Interviewer: The target is a DUF4363 family protein from Salinibacillus: MGKPFIPIILILSILTGCSAMEETKDKFNENLDQVEMSSKVSDWQQAKKQIKKIKKQYDKHLWKMQLLGEDKMYNNIELSIDQLKAAVKSQNKSEITKQIETIKYYLSVVFG

The starting nanobody, numbered sequentially along its chain, is: EVQLVESGGGLVQAGGSLRLSCVASGIISSNNVMAWYRQPPGNERDWVATIEADRKVYADSVKGRFTVSRDNAKNTLYLQMNSLEPEDTATYYCWDNNYKIWGQGTLVTVSS

Structure prediction before any mutation:
Amino acid sequence: MGKPFIPIILILSILTGCSAMEETKDKFNENLDQVEMSSKVSDWQQAKKQIKKIKKQYDKHLWKMQLLGEDKMYNNIELSIDQLKAAVKSQNKSEITKQIETIKYYLSVVFG
Amino acid sequence: EVQLVESGGGLVQAGGSLRLSCVASGIISSNNVMAWYRQPPGNERDWVATIEADRKVYADSVKGRFTVSRDNAKNTLYLQMNSLEPEDTATYYCWDNNYKIWGQGTLVTVSS
């Protein structure tokens, strides 16, 4: 029960946390790419389903974003998802691309 | 504790106008990102407009007809709605994106 035990446990906890956060970011980016792909082929029913999945994913992982980021940055992610939803409802492909790029930027700031 | 209270909803004929107000119970910074949402009967809540300082953005469905504004002296957010259509029928909600708080909503009914 010496010092080497404590540093090893701490290091493993840090590595596990970093891996989970990177996986969370990657899954967000994958789901955003799916929305863009569905929108490019005008599969609007699929795009709407994928937006619901992204909102659910955001709600599930909000506590990680609150831990890592400033309030303004993760708040911007939520609002941008709602704006993406509006763009999908309007079938506005250029606005969809713009909002996806915006969300990916905020995710890169929050998750690093 | 900050609370948001919407008012100004009602029944209006198509082509008419309404002005919604959202009064905050505490002082809200002019830098807070604030938004209007609406929930049509039996449907999801949808983003309508956002104001951040002097920057204003609108959903395509309301662009050119709705104007969001803020009176910092009165701690009040406004939504001016012109050329109303039956599709604008919804409960309208005020949202402070920085505090993550909703108002209670105000019902707007647009008759044909």

Designer: All structures and outcomes here are computed predictions, with no experimental confirmation.

Interviewer: Do V57->N and Y99->R together improve or worsen predicted binding?

Designer: They improve it greatly, and this becomes the parent, the design to beat. In CDR2, V57 only grazes target Q83, and asparagine makes no lasting contact. Neither does either residue at 99 in CDR3. These contacts don't explain the gain, and neither mutation can take sole credit.

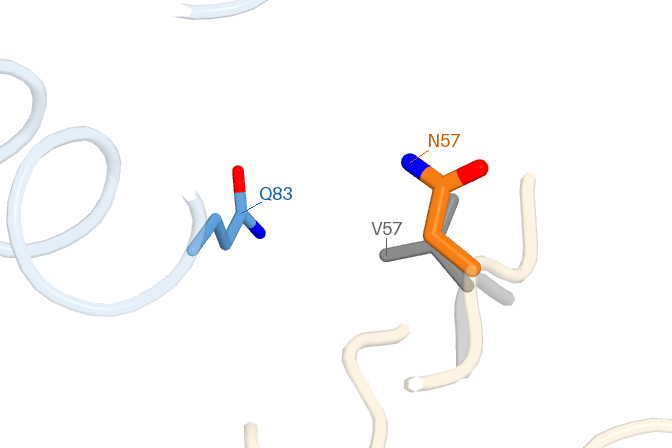
V57->N near target Q83, with the old side chain gray, the new one orange and target residues blue. Only one of the repeated predictions is pictured each time, with dashes for its possible hydrogen bonds; some don't hold up in repeat predictions, and the text doesn't count them.

Interviewer: Is N97->S with K100->P a predicted improvement over the parent?

Designer: No, a step backward. In CDR3, serine keeps a backbone hydrogen bond to target N75 but loses asparagine's packing against N75 and L79 and its bond to N76. Proline gives up lysine's contacts with N75 and its salt bridge to target E78. Either mutation could be responsible.

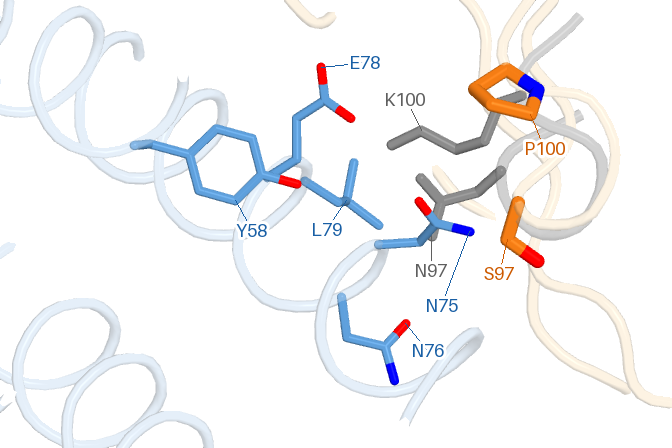
N97->S and K100->P with target Y58, N75, N76, E78 and L79.

Interviewer: True or false: N31->S with E52->A would outperform the parent in predicted binding.

Designer: False, it would underperform badly. N31 in CDR1 merely brushes target K72, while E52 in CDR2 forms a salt bridge with it. Both contacts disappear, and the charge pair seems the costlier loss.

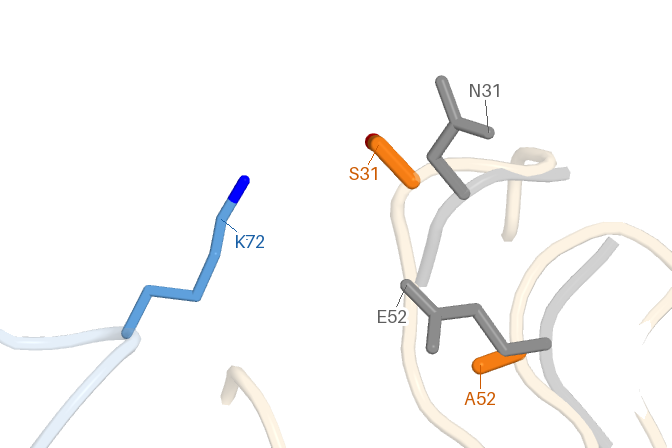
N31->S and E52->A with target K72.

Interviewer: Does N31->S alone help or hurt predicted binding?

Designer: Neither; it looks neutral, so the parent stays. Its light touch on target K72 seems dispensable, which points to E52->A as the cause of the previous drop.

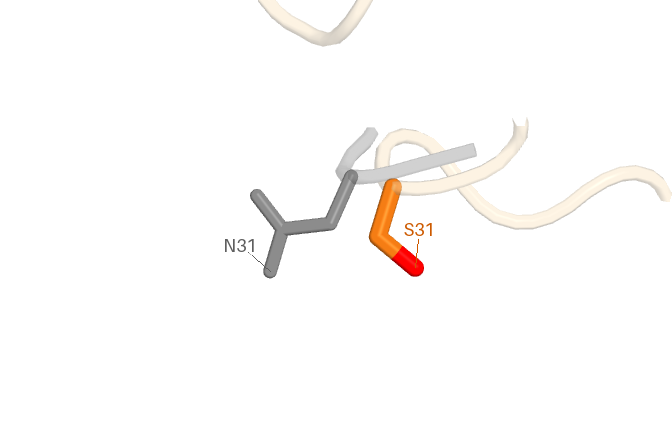
N31->S, with no target residue close enough to draw.

Interviewer: Is S30->N expected to improve on the parent?

Designer: No, it's on par. Neither side chain at this CDR1 position holds a contact with the target.

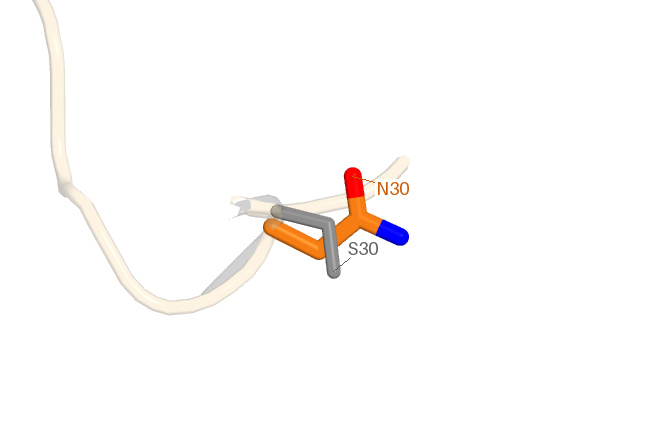
S30->N, with no target residue close enough to draw.

Interviewer: True or false: T50->A would beat the parent in the prediction.

Designer: False, it would fall far behind. T50 in CDR2 hydrogen-bonds to target Q83. Alanine is smaller and has no hydroxyl, and the nanobody no longer has a reliable predicted placement.

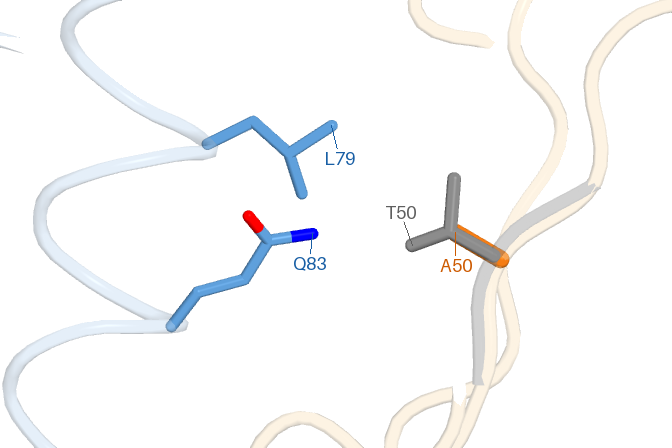
T50->A overlaid on the parent's pose, with target L79 and Q83.

Interviewer: Do N97->T and K100->T improve or worsen modelled binding?

Designer: Neither, so the parent stays. T97 keeps the hydrogen bonds to target N75 and N76, while T100 loses lysine's contacts with N75 and E78. The binder's E52 also loses its bridge to target K72. New contacts may compensate: binder Y37 with target L79, D60 with S90, and W95 with N75.

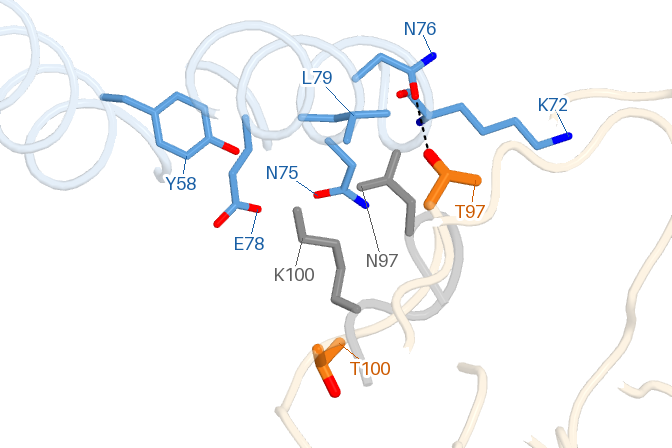
N97->T and K100->T with target Y58, K72, N75, N76, E78 and L79.

Interviewer: Is T50->V with A59->R a predicted improvement?

Designer: No, a large step backward, with no dependable pose. Valine has threonine's shape but no hydroxyl for target Q83. Arginine adds bulk and charge in CDR2, where A59 just reaches target A86. Either could be the cause.

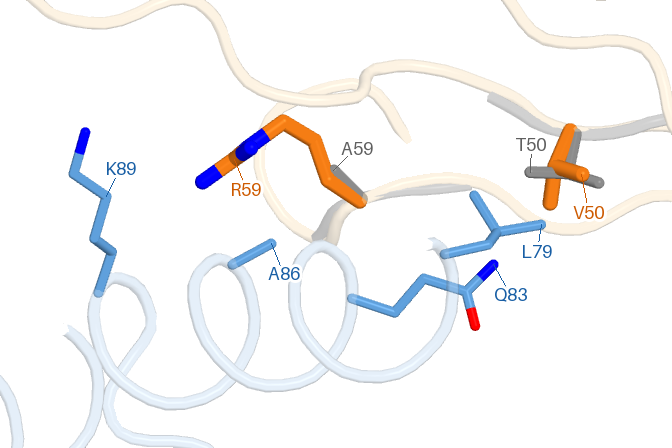
T50->V and A59->R overlaid on the parent's pose, with target L79, Q83, A86 and K89.

Interviewer: True or false: E52->P with N97->D is expected to outperform the parent.

Designer: False, it does far worse, and its placement is uncertain. Proline cannot pair with target K72, and aspartate puts a charge where neutral N97 meets target N75, N76 and L79. This round cannot separate the two.

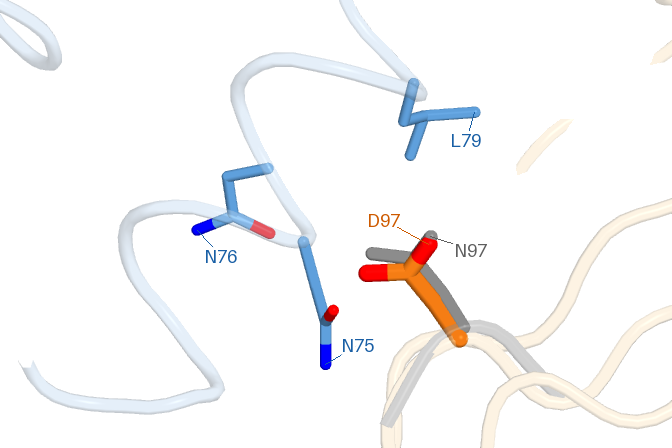
N97->D overlaid on the parent's pose, with target N75, N76 and L79.

Interviewer: Do V33->I and E52->L strengthen or weaken predicted binding?

Designer: They weaken it sharply. In CDR1, isoleucine skims target N76 and L79 just as valine does. Leucine loses the bridge to target K72, and binder N97 loses its bond to N76. I suspect the leucine, though it isn't isolated.

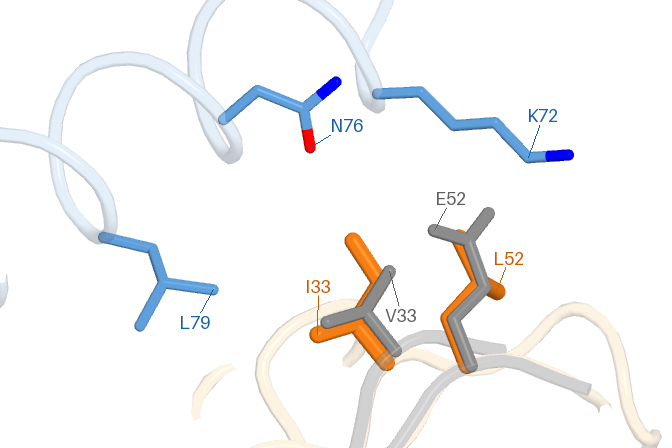
V33->I and E52->L with target K72, N76 and L79.

Interviewer: Is E52->Q an improvement in the prediction?

Designer: No, it's much worse. Glutamine has nearly glutamate's shape but no charge, and it makes no lasting contact with target K72. That suggests the negative charge itself matters.

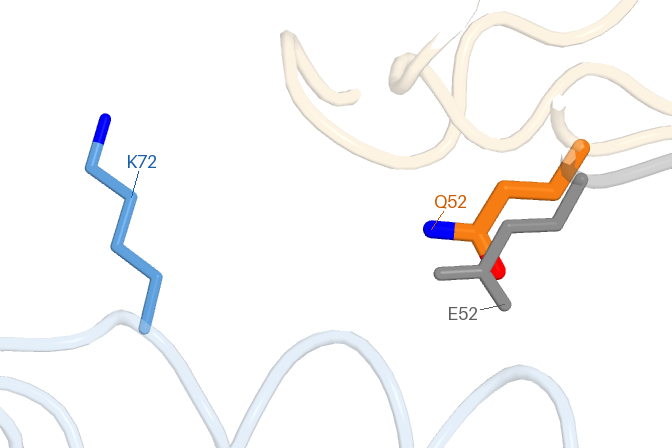
E52->Q with target K72.

Interviewer: True or false: E52->T with N97->T would outdo the parent in modelled binding.

Designer: False, it would trail far behind, without a credible pose. Short, uncharged T52 cannot form a salt bridge with target K72. T97 was tolerated alongside T100, so position 52 is the likelier cause.

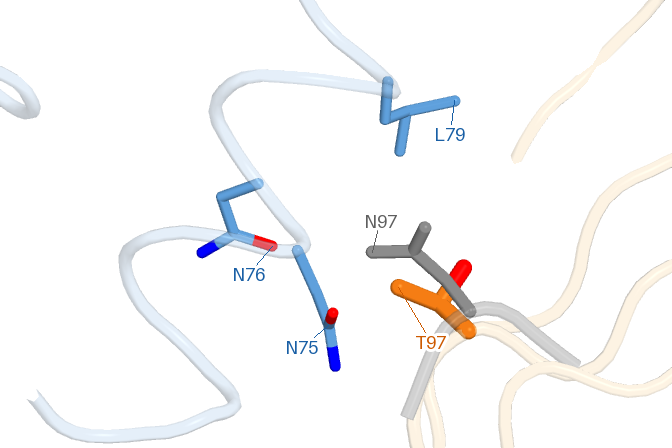
N97->T overlaid on the parent's pose, with target N75, N76 and L79.

Interviewer: Does N97->K improve or worsen predicted binding?

Designer: It worsens it greatly. Lysine keeps the contacts with target N75, N76 and L79, but other links vanish: binder T50 to target Q83, E52 to K72, and the N98 backbone to N75. A long, positive side chain near K72 may unsettle the surrounding fit.

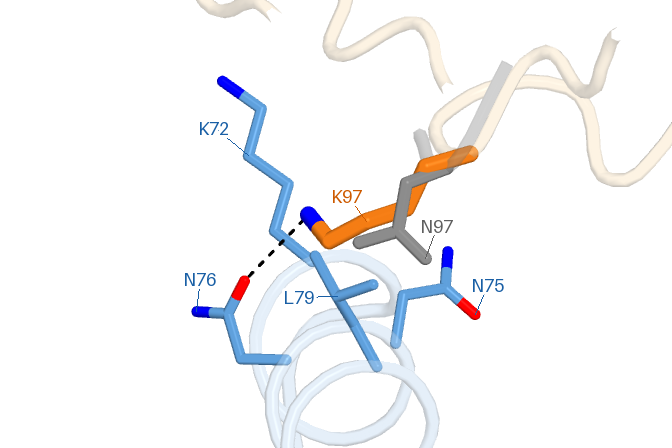
N97->K with target K72, N75, N76 and L79.

Interviewer: Is K100->R a predicted improvement over the parent?

Designer: Yes, and it becomes the new parent. Like lysine, arginine packs against and hydrogen-bonds to target N75 and bridges to E78. Framework Y37 also gains packing against target L79. Arginine's broad, flat charged group may seat the loop better.

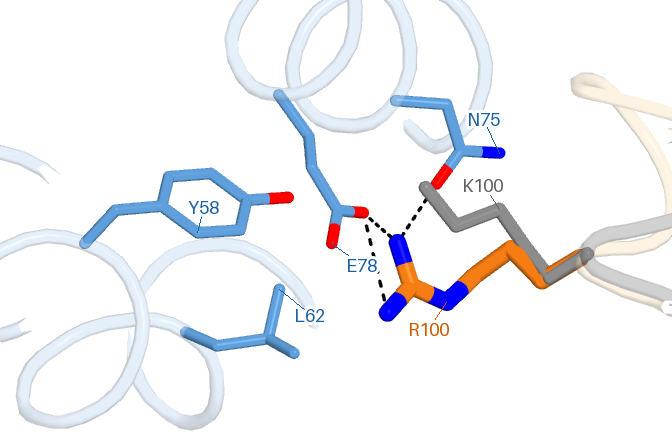
K100->R with target Y58, L62, N75 and E78.

Interviewer: True or false: N57->L with W95->K would outperform this parent in the prediction.

Designer: False, they would tie, and the parent stays. Leucine grazes target Q83. In CDR3, lysine turns tryptophan's faint contact with target E78 into a salt bridge. Losses may offset that: binder Y37 with target L79, E44 with K52, and T50 with Q83.

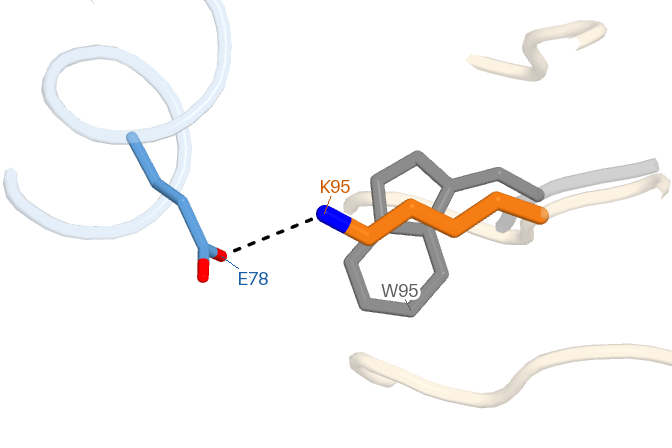
W95->K with target E78.

Interviewer: Does N57->R help or hurt expected binding?

Designer: Neither, so it isn't kept. Arginine reaches target E95 for a salt bridge where asparagine had no partner, but binder Y37 loses its packing on target L79. An extra charge pair need not bring a net gain.

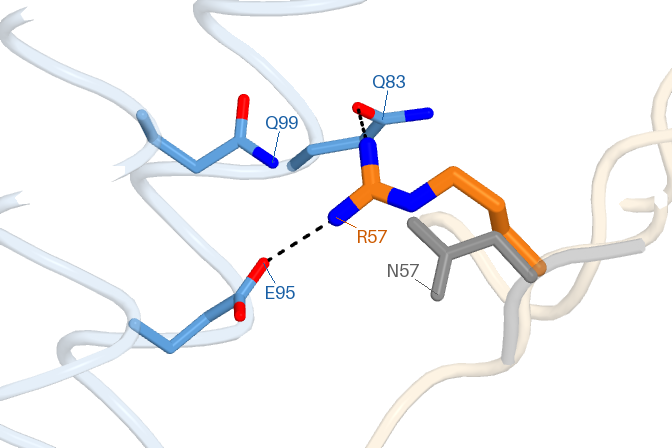
N57->R with target Q83, E95 and Q99.

Interviewer: Is N97->D alone a predicted improvement?

Designer: No, a large step backward, with no trustworthy pose. Aspartate matches asparagine in size, but it is charged and its side chain cannot donate a hydrogen bond. That probably suits the neutral patch of target N75, N76 and L79 poorly.

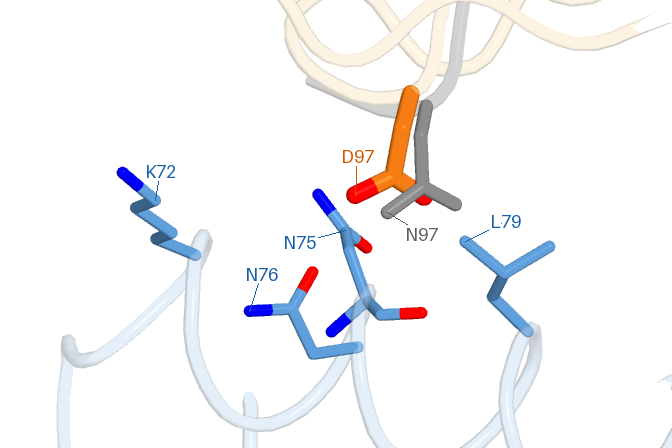
N97->D overlaid on the parent's pose, with target K72, N75, N76 and L79.

Interviewer: True or false: N57->F with A59->V would beat the parent in modelled binding.

Designer: False, they would be about level. Phenylalanine finds no stable partner, and valine adds only a light touch on target S90 to the one on A86. Binder E44 loses its bridge to target K52.

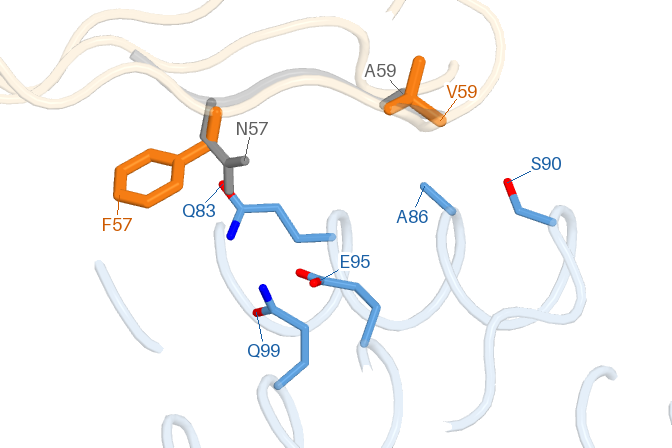
N57->F and A59->V with target Q83, A86, S90, E95 and Q99.

Interviewer: Which design comes out best overall?

Designer: The one carrying V57->N, Y99->R and K100->R, predicted to bind far better than the start, with a confidently modelled interface: EVQLVESGGGLVQAGGSLRLSCVASGIISSNNVMAWYRQPPGNERDWVATIEADRKNYADSVKGRFTVSRDNAKNTLYLQMNSLEPEDTATYYCWDNNRRIWGQGTLVTVSS

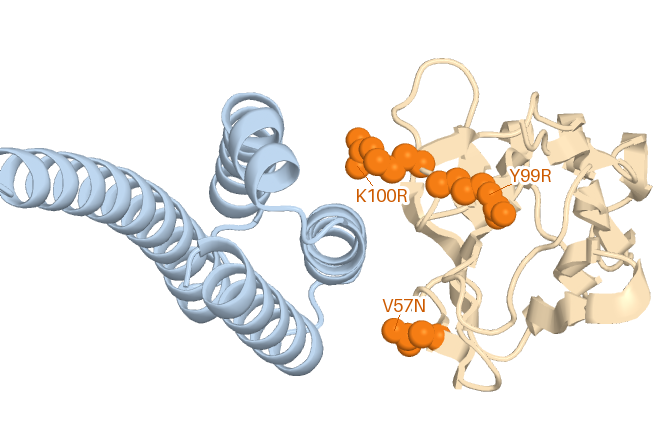
The final complex, with the target pale blue, the binder pale orange and side chains that differ from the start as orange spheres.

Interviewer: What does this target want from a binder?

Designer: The predictions favor a mix of charge pairs and packing along a mostly helical surface, much of it supplied by framework residues that no round varies. The binder's aromatic Y37 and W47 cover target L79, D82, Q83 and A86. Its acidic E44 and D46 pair with target K52, K85 and K89, and D60 meets target S90 and N92.

In the binder's loops, they favor glutamate at 52 facing target K72 and threonine at 50 facing target Q83. Both bonds can lapse in variants that tie, so neither bond is the whole explanation. Position 97 suits a neutral, polar residue, such as asparagine, against target N75, N76 and L79, with the N98 backbone also bonding to N75. Arginine is the best residue tried at 100, beside target N75 and E78. N57 and R99 are worth keeping for their joint gain, although 57 tolerates varied side chains, and the substitutions tried at 30 and 31 change little.

The predictions argue against removing the charge at 52, placing either charge at 97, or replacing T50 with a small nonpolar residue.